Biochemist: The target is a bacterial DUF1616 domain-containing protein.

Target sequence: MGILNEDKKAEDYPTRAAVNDTISFYVTVGNHLKRDLSFQVQVKRGNKDTKLAPDVPTNGSLDFIVGNFTISNREDWISQKLNISFSQIGENQIIITELWQIKNNIPEFYTKLWVRLNITN

Starting minibinder sequence: ETYDIEVTPGEIVEIDLDPDADENNPSMIRVKIIDDEDDYAYVEIIVYYGGNTYPKTVKVPKNKKKTVSVSINGDDKIIIKVKVN

This is the structural model for those sequences.
């Protein structure tokens, strides 16, 4: 799984944005299972009080879900351009992308990535 | 800065980058094997730095070291030498 900036690079993520301004990004998924991967991506927002442990779902504000998709073993996927905004000023606001694997029509948390930024006027 | 890491299937290796980091904002290198074949493995490397996550997946031949460069912000890079056991 990867997060790409607006230029489709896994680096130089924005460090600030204005309140209600659109922040654009992309998500990538590579299938290294020895079978088809069915998945969805959950996009959440967090703040300075959000606890981020790598192996558990974030208890943050769910913004939207991208999916469901199926990709073959050894294939890569890149999302459409995704947009998010924050309605409150604050330091340490967080964009969280969670990969959920779909097994028997049930989403199971797999992994997550995140980026932090400051929201200003 | 350069880090030497050996990883075994089923193991997660975590290298602490800042022992004073807040638990809500980890600073570390996390490495695991995500696909283990006879002659090579795919290794997932996630660098947690400056409040962000920087993932990279690399194909590493068995019994060899592979040098991986993870770009973070600006011209800054973290260099990781990975060996799969």
């Amino acid at each position: 799984m990867g997060i790409l900036n607006e230029d489709k690079k896994a680096e130089d993520y924005p460090t600030r944005a204005a309140v209600n301004d659109t922040i654009s990004f992309y998500v990538t998924v590579g299938n290294h299972l020895k079978r088809d991967l069915s998945f969805q991506v959950q996009v959440k927002r967090g703040n300075k009080d959000t606890k981020l442990a790598p192996d558990v779902p974030t208890n943050g504000s769910l913004d939207f879900i991208v999916g469901n998709f199926t990709i073959s073993n050894r294939e890569d996927w890149i999302s459409q351009k995704l947009n998010i905004s924050f309605s409150q000023i604050g330091e340490n606001q967080i964009i969280i992308t969670e990969l959920w694997q779909i097994k028997n029509n049930i989403p199971e948390f797999y992994t997550k990535l995140w980026v932090r930024l400051n929201i200003t006027n | 800065e350069t880090y030497d890491i050996e990883v075994t299937p089923g193991e997660i290796v975590e290298i602490d980058l800042d022992p004073d980091a807040d638990e809500n904002n980890p600073s570390m290198i996390r490495v695991k094997i995500i696909d283990d074949e006879d002659d090579y493995a795919y290794v997932e490397i996630i660098v947690y730095y400056g409040g962000n996550t920087y993932p990279k997946t690399v194909k590493v031949p068995k019994n060899k070291k592979k040098t991986v460069s993870v770009s973070i912000n600006g011209d800054d890079k973290i260099i990781i030498k990975v060996k799969v056991n």

Structural biologist: All structures and binding effects here are computed predictions, not measurements.

Biochemist: Were the binder to carry G51→D/T53→M, how would it fare against the starting design?

Structural biologist: Far worse, the predictions say. Binder T53 lies against target L113 and W114 and hydrogen-bonds to the W114 backbone, while binder G51 just grazes target residues 114–116. The candidate has no reliable bound arrangement, so neither replacement can be singled out. The start remains the running best.

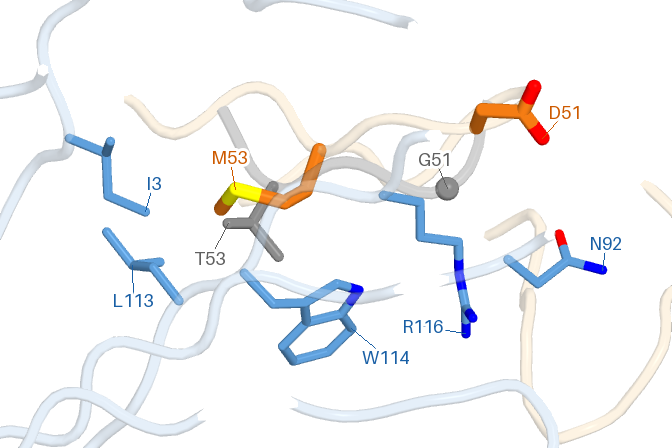
T53→M/G51→D near target L113, W114 and R116, with old side chains gray, new ones orange and target residues blue. Each close-up shows one of several predicted models, with close polar atoms joined by dashes; the text follows the consensus of the predictions, so the two can differ.

Biochemist: Which direction does binding move with P26→Y/T53→S?

Structural biologist: Sharply downward in the model. Binder P26 originally rests on target W114, and now no convincing complex forms. Serine keeps threonine's hydroxyl but lacks its methyl, which may cost packing, though the tyrosine could also be responsible.

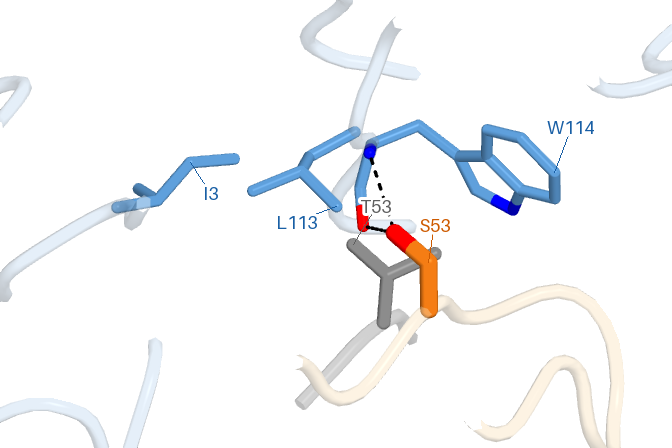
T53→S beside target I3, L113 and W114.

Biochemist: Does D35→E/Y42→R/T53→R tighten or loosen the modelled complex?

Structural biologist: It loosens it greatly, leaving the binder's placement uncertain. Originally, binder D35 forms a salt bridge with target R74, and binder Y42 leans on target H32 and R74. One new arginine might repel R74, and the other may suit T53's hydrophobic surroundings poorly.

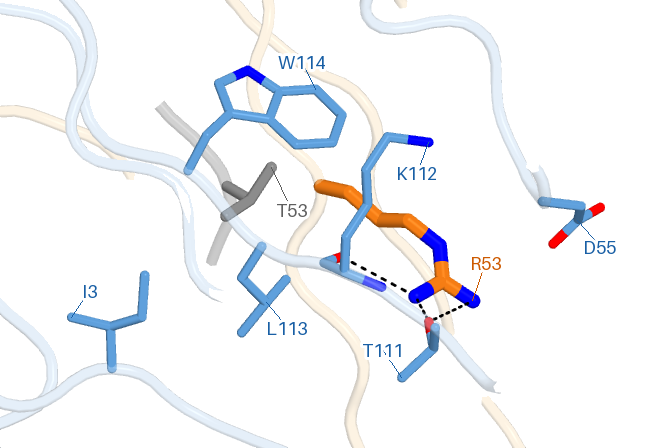
T53→R with target D55, T111, L113 and W114.

Biochemist: Does D22→T/D35→E disrupt association with the target?

Structural biologist: No, predicted association improves, and this becomes the running best. Binder residue 35 trades its salt bridge with target R74 for packing against L33, and binder Y42 also leaves R74. Loop position 22 has no lasting contact either way, but its neighbor E23 gains packing on target K51 and a backbone hydrogen bond with L52, while binder N24 bonds to target K48's backbone. A better-seated loop may explain the gain.

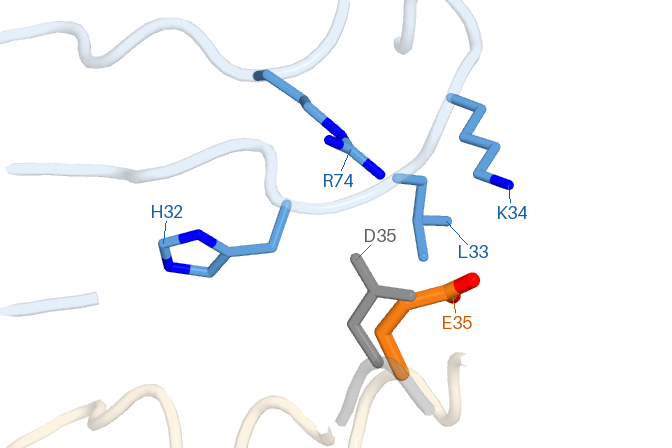
D35→E among target H32, L33, K34 and R74.

Biochemist: Does Y42→F/S71→R/I72→M hurt binding?

Structural biologist: No, it is predicted to help, and all three carry forward. Binder F42 still meets target H32 without the hydroxyl. In the binder's sixth strand, two marginal contacts firm up: R71 lies against target E11, whose charge complements it, and M72 pairs backbones with target D12. Binder G51 also gains a backbone hydrogen bond to target W114. The credit can't be divided.

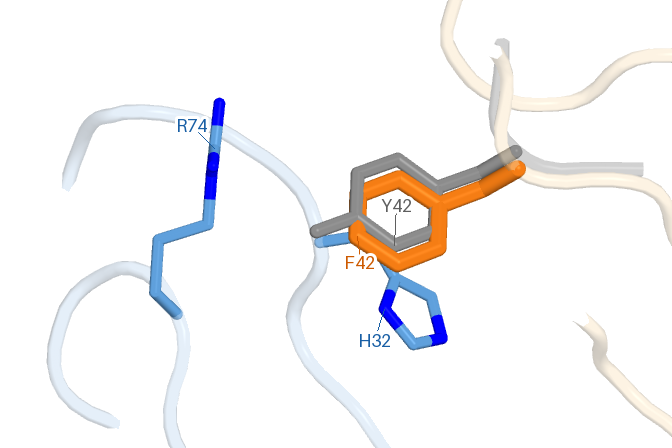
Y42→F beside target H32 and R74.

Biochemist: How would a candidate carrying R30→M/Y48→F fare against the running best?

Structural biologist: It is expected to do far worse. Binder R30 touches target P54 and forms a salt bridge with D55; neutral methionine keeps neither contact. Binder F48 retains tyrosine's packing on target P54 and W114, so losing the arginine looks the likelier cause.

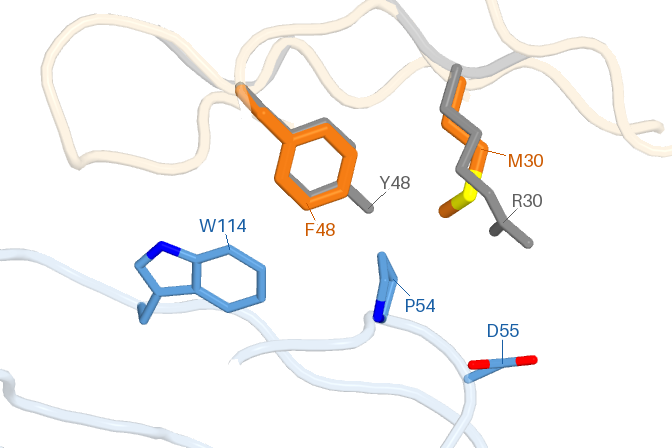
Y48→F/R30→M with target P54, D55 and W114.

Biochemist: Which way does binding go with T53→G/R71→S?

Structural biologist: Steeply downward, by prediction. Binder G53 keeps the backbone pairing with target W114 but loses the extra hydrogen bond and the packing on L113 and W114. Binder S71 only brushes target A10 and E11. Backbone pairing apparently can't compensate for these side chains.

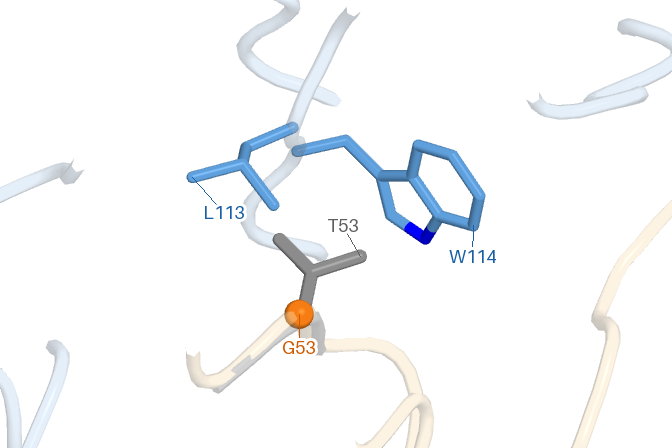
T53→G beside target L113 and W114.

Biochemist: In the model, does P26→Y/G51→W tighten or loosen the complex?

Structural biologist: It loosens it considerably. Binder residue 26 stays on target W114 but shifts from L52 to P54, and the tryptophan reaches target R116, L117 and N118. Meanwhile, binder N25 and R30 lose their packing on target R116 and P54, respectively. The bulky rings may displace more useful contacts than they add.

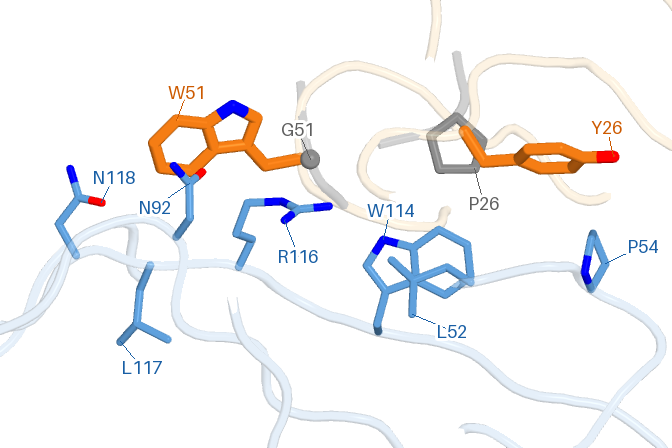
G51→W/P26→Y with target L52, P54, W114, R116 and N118.

Biochemist: Is association disrupted by P26→K/E35→K?

Structural biologist: Yes, severely in the prediction. Binder K35 rests on target L33, which the glutamate only skims in the running best. But binder K26 gives up proline's contacts with target L52 and W114, and neighboring binder residues 23–25 lose contacts too. Proline's rigidity may hold that loop in shape.

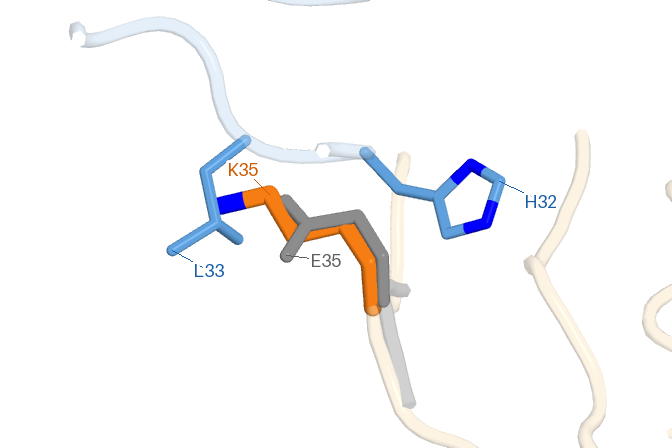
E35→K next to target H32 and L33.

Biochemist: Does binding suffer with P26→Y/T53→G?

Structural biologist: Yes, predicted binding suffers badly. Here binder Y26 keeps target L52 and W114 and adds A53 and P54, while binder G53 retains only its backbone pairing with W114. The broader loop contact seemingly can't replace threonine's packing and extra hydrogen bond.

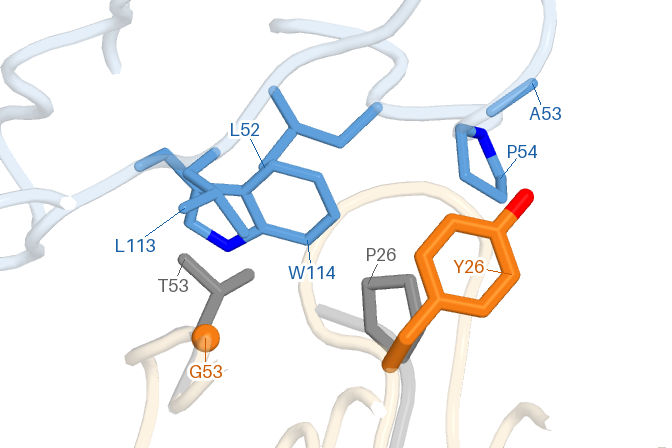
P26→Y/T53→G with target L52, A53, P54, L113 and W114.

Biochemist: Were the binder to carry E35→Y/P55→A, how would it compare?

Structural biologist: Better, as computed, making it the new running best. Binder Y35 settles against target H32 and L33, where glutamate has little contact, and binder A55 preserves proline's contact with target L113. The ring offers more packing surface, and alanine restores a backbone NH within a strand; either could help.

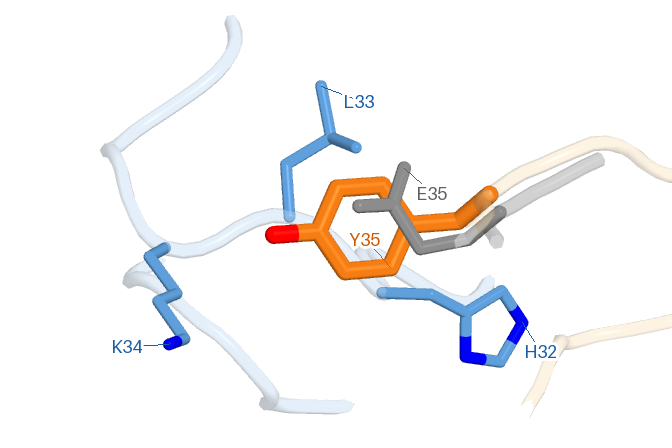
E35→Y near target H32, L33 and K34.

Biochemist: Where does N52→Y/T57→H take binding?

Structural biologist: Far downward in the model. Binder Y52 keeps asparagine's contacts with target Y13, V115 and the R116 backbone, and adds others. However, binder residue 57 leaves target H32, and binder R71, M72 and G74 lose their hold on target E11 and D12. The larger side chains may pry that edge away.

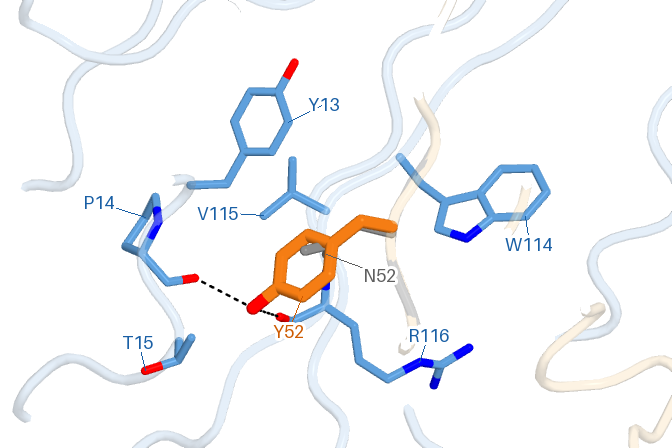
N52→Y among target Y13, P14, V115 and R116.

Biochemist: Is the modelled complex tighter or looser with E37→D/Y54→F/G74→D?

Structural biologist: Looser. The shorter binder D37 loses the salt bridge to target K34. Binder G74's backbone hydrogen bond to target D12 gives way to two neighboring negative charges. Both changes plausibly cost more than binder F54 gains by touching target E11 as well as Y13.

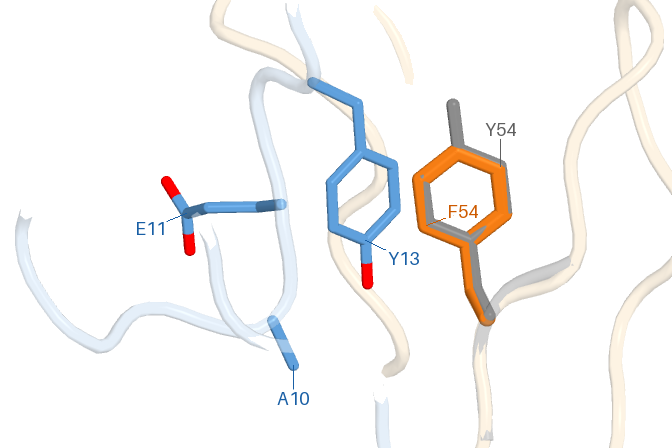
Y54→F beside target A10, E11 and Y13.

Biochemist: Does N52→D/T53→M/R71→A disrupt association?

Structural biologist: Yes, predicted association falls drastically, with no dependable bound structure to inspect. Binder N52 and T53 normally bond to the target backbone at R116 and W114, and binder R71 meets target E11. Aspartate lacks asparagine's hydrogen-bond donor, methionine lacks a hydroxyl and alanine lacks reach, so all could contribute.

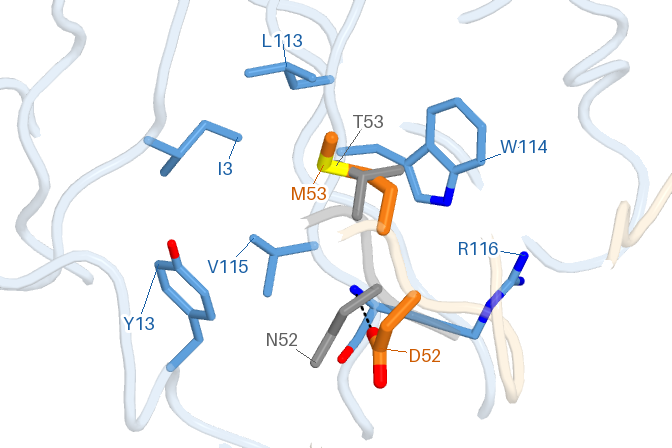
T53→M/N52→D with target Y13, L113, W114 and R116.

Biochemist: Does N52→V/N73→L hurt binding?

Structural biologist: Yes, heavily, according to the model. Binder V52 still touches target Y13 and V115 but loses the bond to R116's backbone. Binder N73 hydrogen-bonds to the backbone of target D12 and Y13, whereas leucine lies against T15 instead. These exposed backbone groups seem to prefer polar partners.

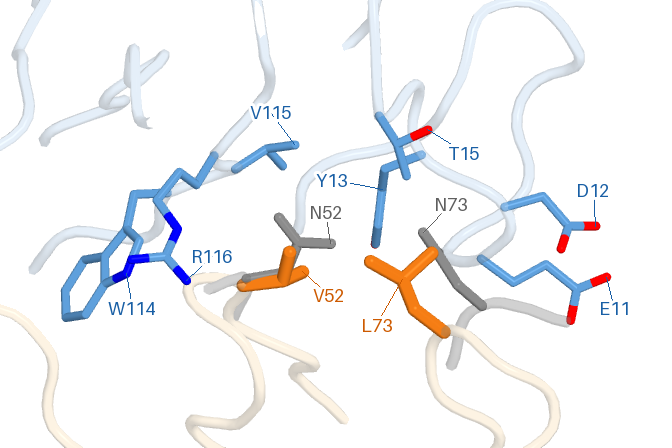
N52→V/N73→L with target D12, Y13, T15, V115 and R116.

Biochemist: How would D16→P/N24→T fare relative to the running best?

Structural biologist: It is predicted to do better, and both replacements stay. Binder T24 gives up asparagine's bond to target K48's backbone but nestles against D49, T50 and K51, keeping its own backbone bond to target R116. Binder position 16 makes no persistent contact before or after, so the new packing is the more visible explanation, although proline could act indirectly.

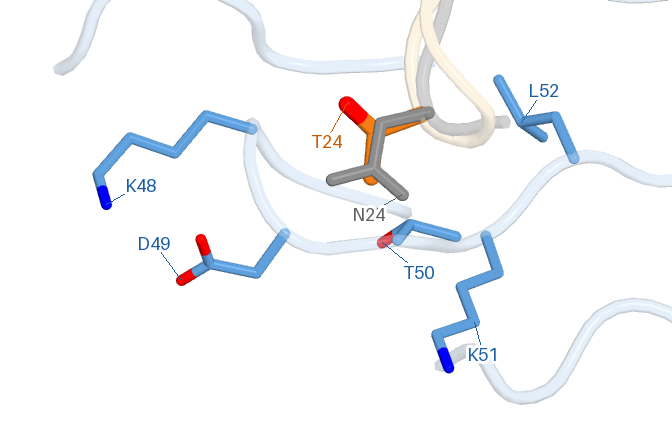
N24→T alongside target K48, D49, T50 and K51.

Biochemist: Which direction does binding move with Y35→V/E44→G/Y54→R?

Structural biologist: Strongly downward, as computed. Binder V35 still meets target L33, and binder E44 has only a glancing contact with target T111 to lose. But binder residues 52 and 54 both lose their packing on target Y13, and binder R71 slips off target E11. Removing the ring at 54 may matter, and glycine may weaken its strand.

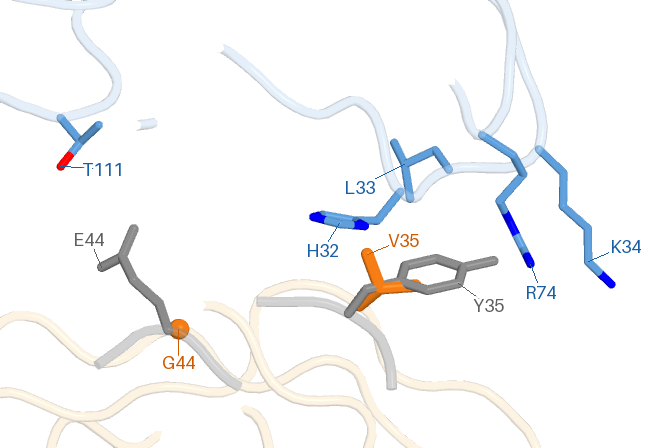
Y35→V/E44→G with target H32, L33 and T111.

Biochemist: Does E44→S/G51→I tighten or loosen the computed complex?

Structural biologist: It loosens it greatly. Binder S44 has no stable contact. Binder I51 presses on target R116 and moves its backbone bond there from W114, while binder N25 loses its packing on R116 and binder M72 its pairing with target D12. A branched residue may fit this turn poorly, though its effect isn't isolated.

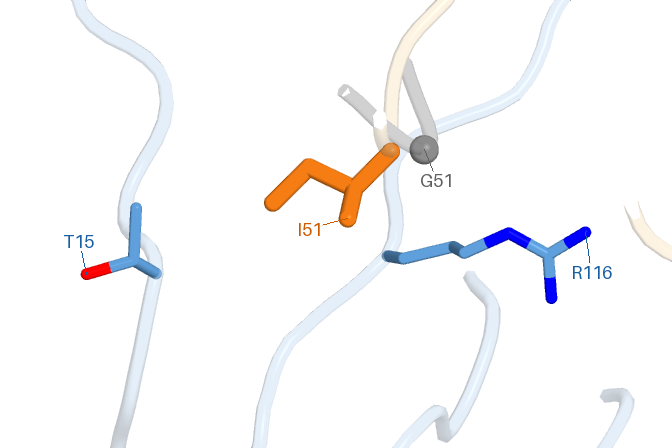
G51→I near target T15 and R116.

Biochemist: Which design is best overall?

Structural biologist: The one carrying D16→P/D22→T/N24→T/D35→Y/Y42→F/P55→A/S71→R/I72→M. It is predicted to bind far better than the start, with a confidently modelled interface.

Final sequence: ETYDIEVTPGEIVEIPLDPDATETNPSMIRVKIIYDEDDYAFVEIIVYYGGNTYAKTVKVPKNKKKTVSVRMNGDDKIIIKVKVN

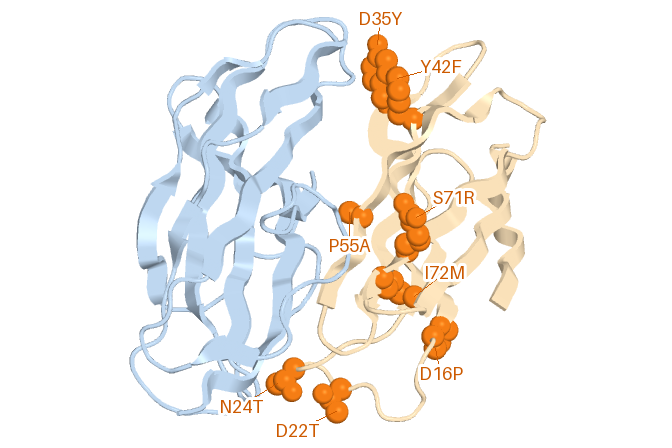
The final complex, with the target pale blue, the binder pale orange and side chains differing from the start as orange spheres.

Biochemist: What does this target want from a binder?

Structural biologist: The predictions favor a binder strand paired along target L113–R116, with threonine at 53 and asparagine at 52 supplying both packing and hydrogen bonds. Around them, they favor glycine at 51, an aromatic at 54 for target Y13, and nonpolar surfaces at 46, 48 and 55 for target L113 and W114.

In the binder's loop, compact T24 and P26 suit target residues 49–52, while rings at binder 35 and 42 cover target L33 and H32. Binder R30, E37 and R71 complement the charges of target D55, K34 and E11, respectively, and binder residues 72–74 hydrogen-bond to target D12.

The predictions disfavor candidates that replace binder T53 or P26, enlarge G51, remove the amides at 52 and 73, drop R30's charge or put an acid beside target D12. Because every candidate combines replacements, these preferences remain inferences. Still, added contacts repeatedly fail to pay when established ones are lost.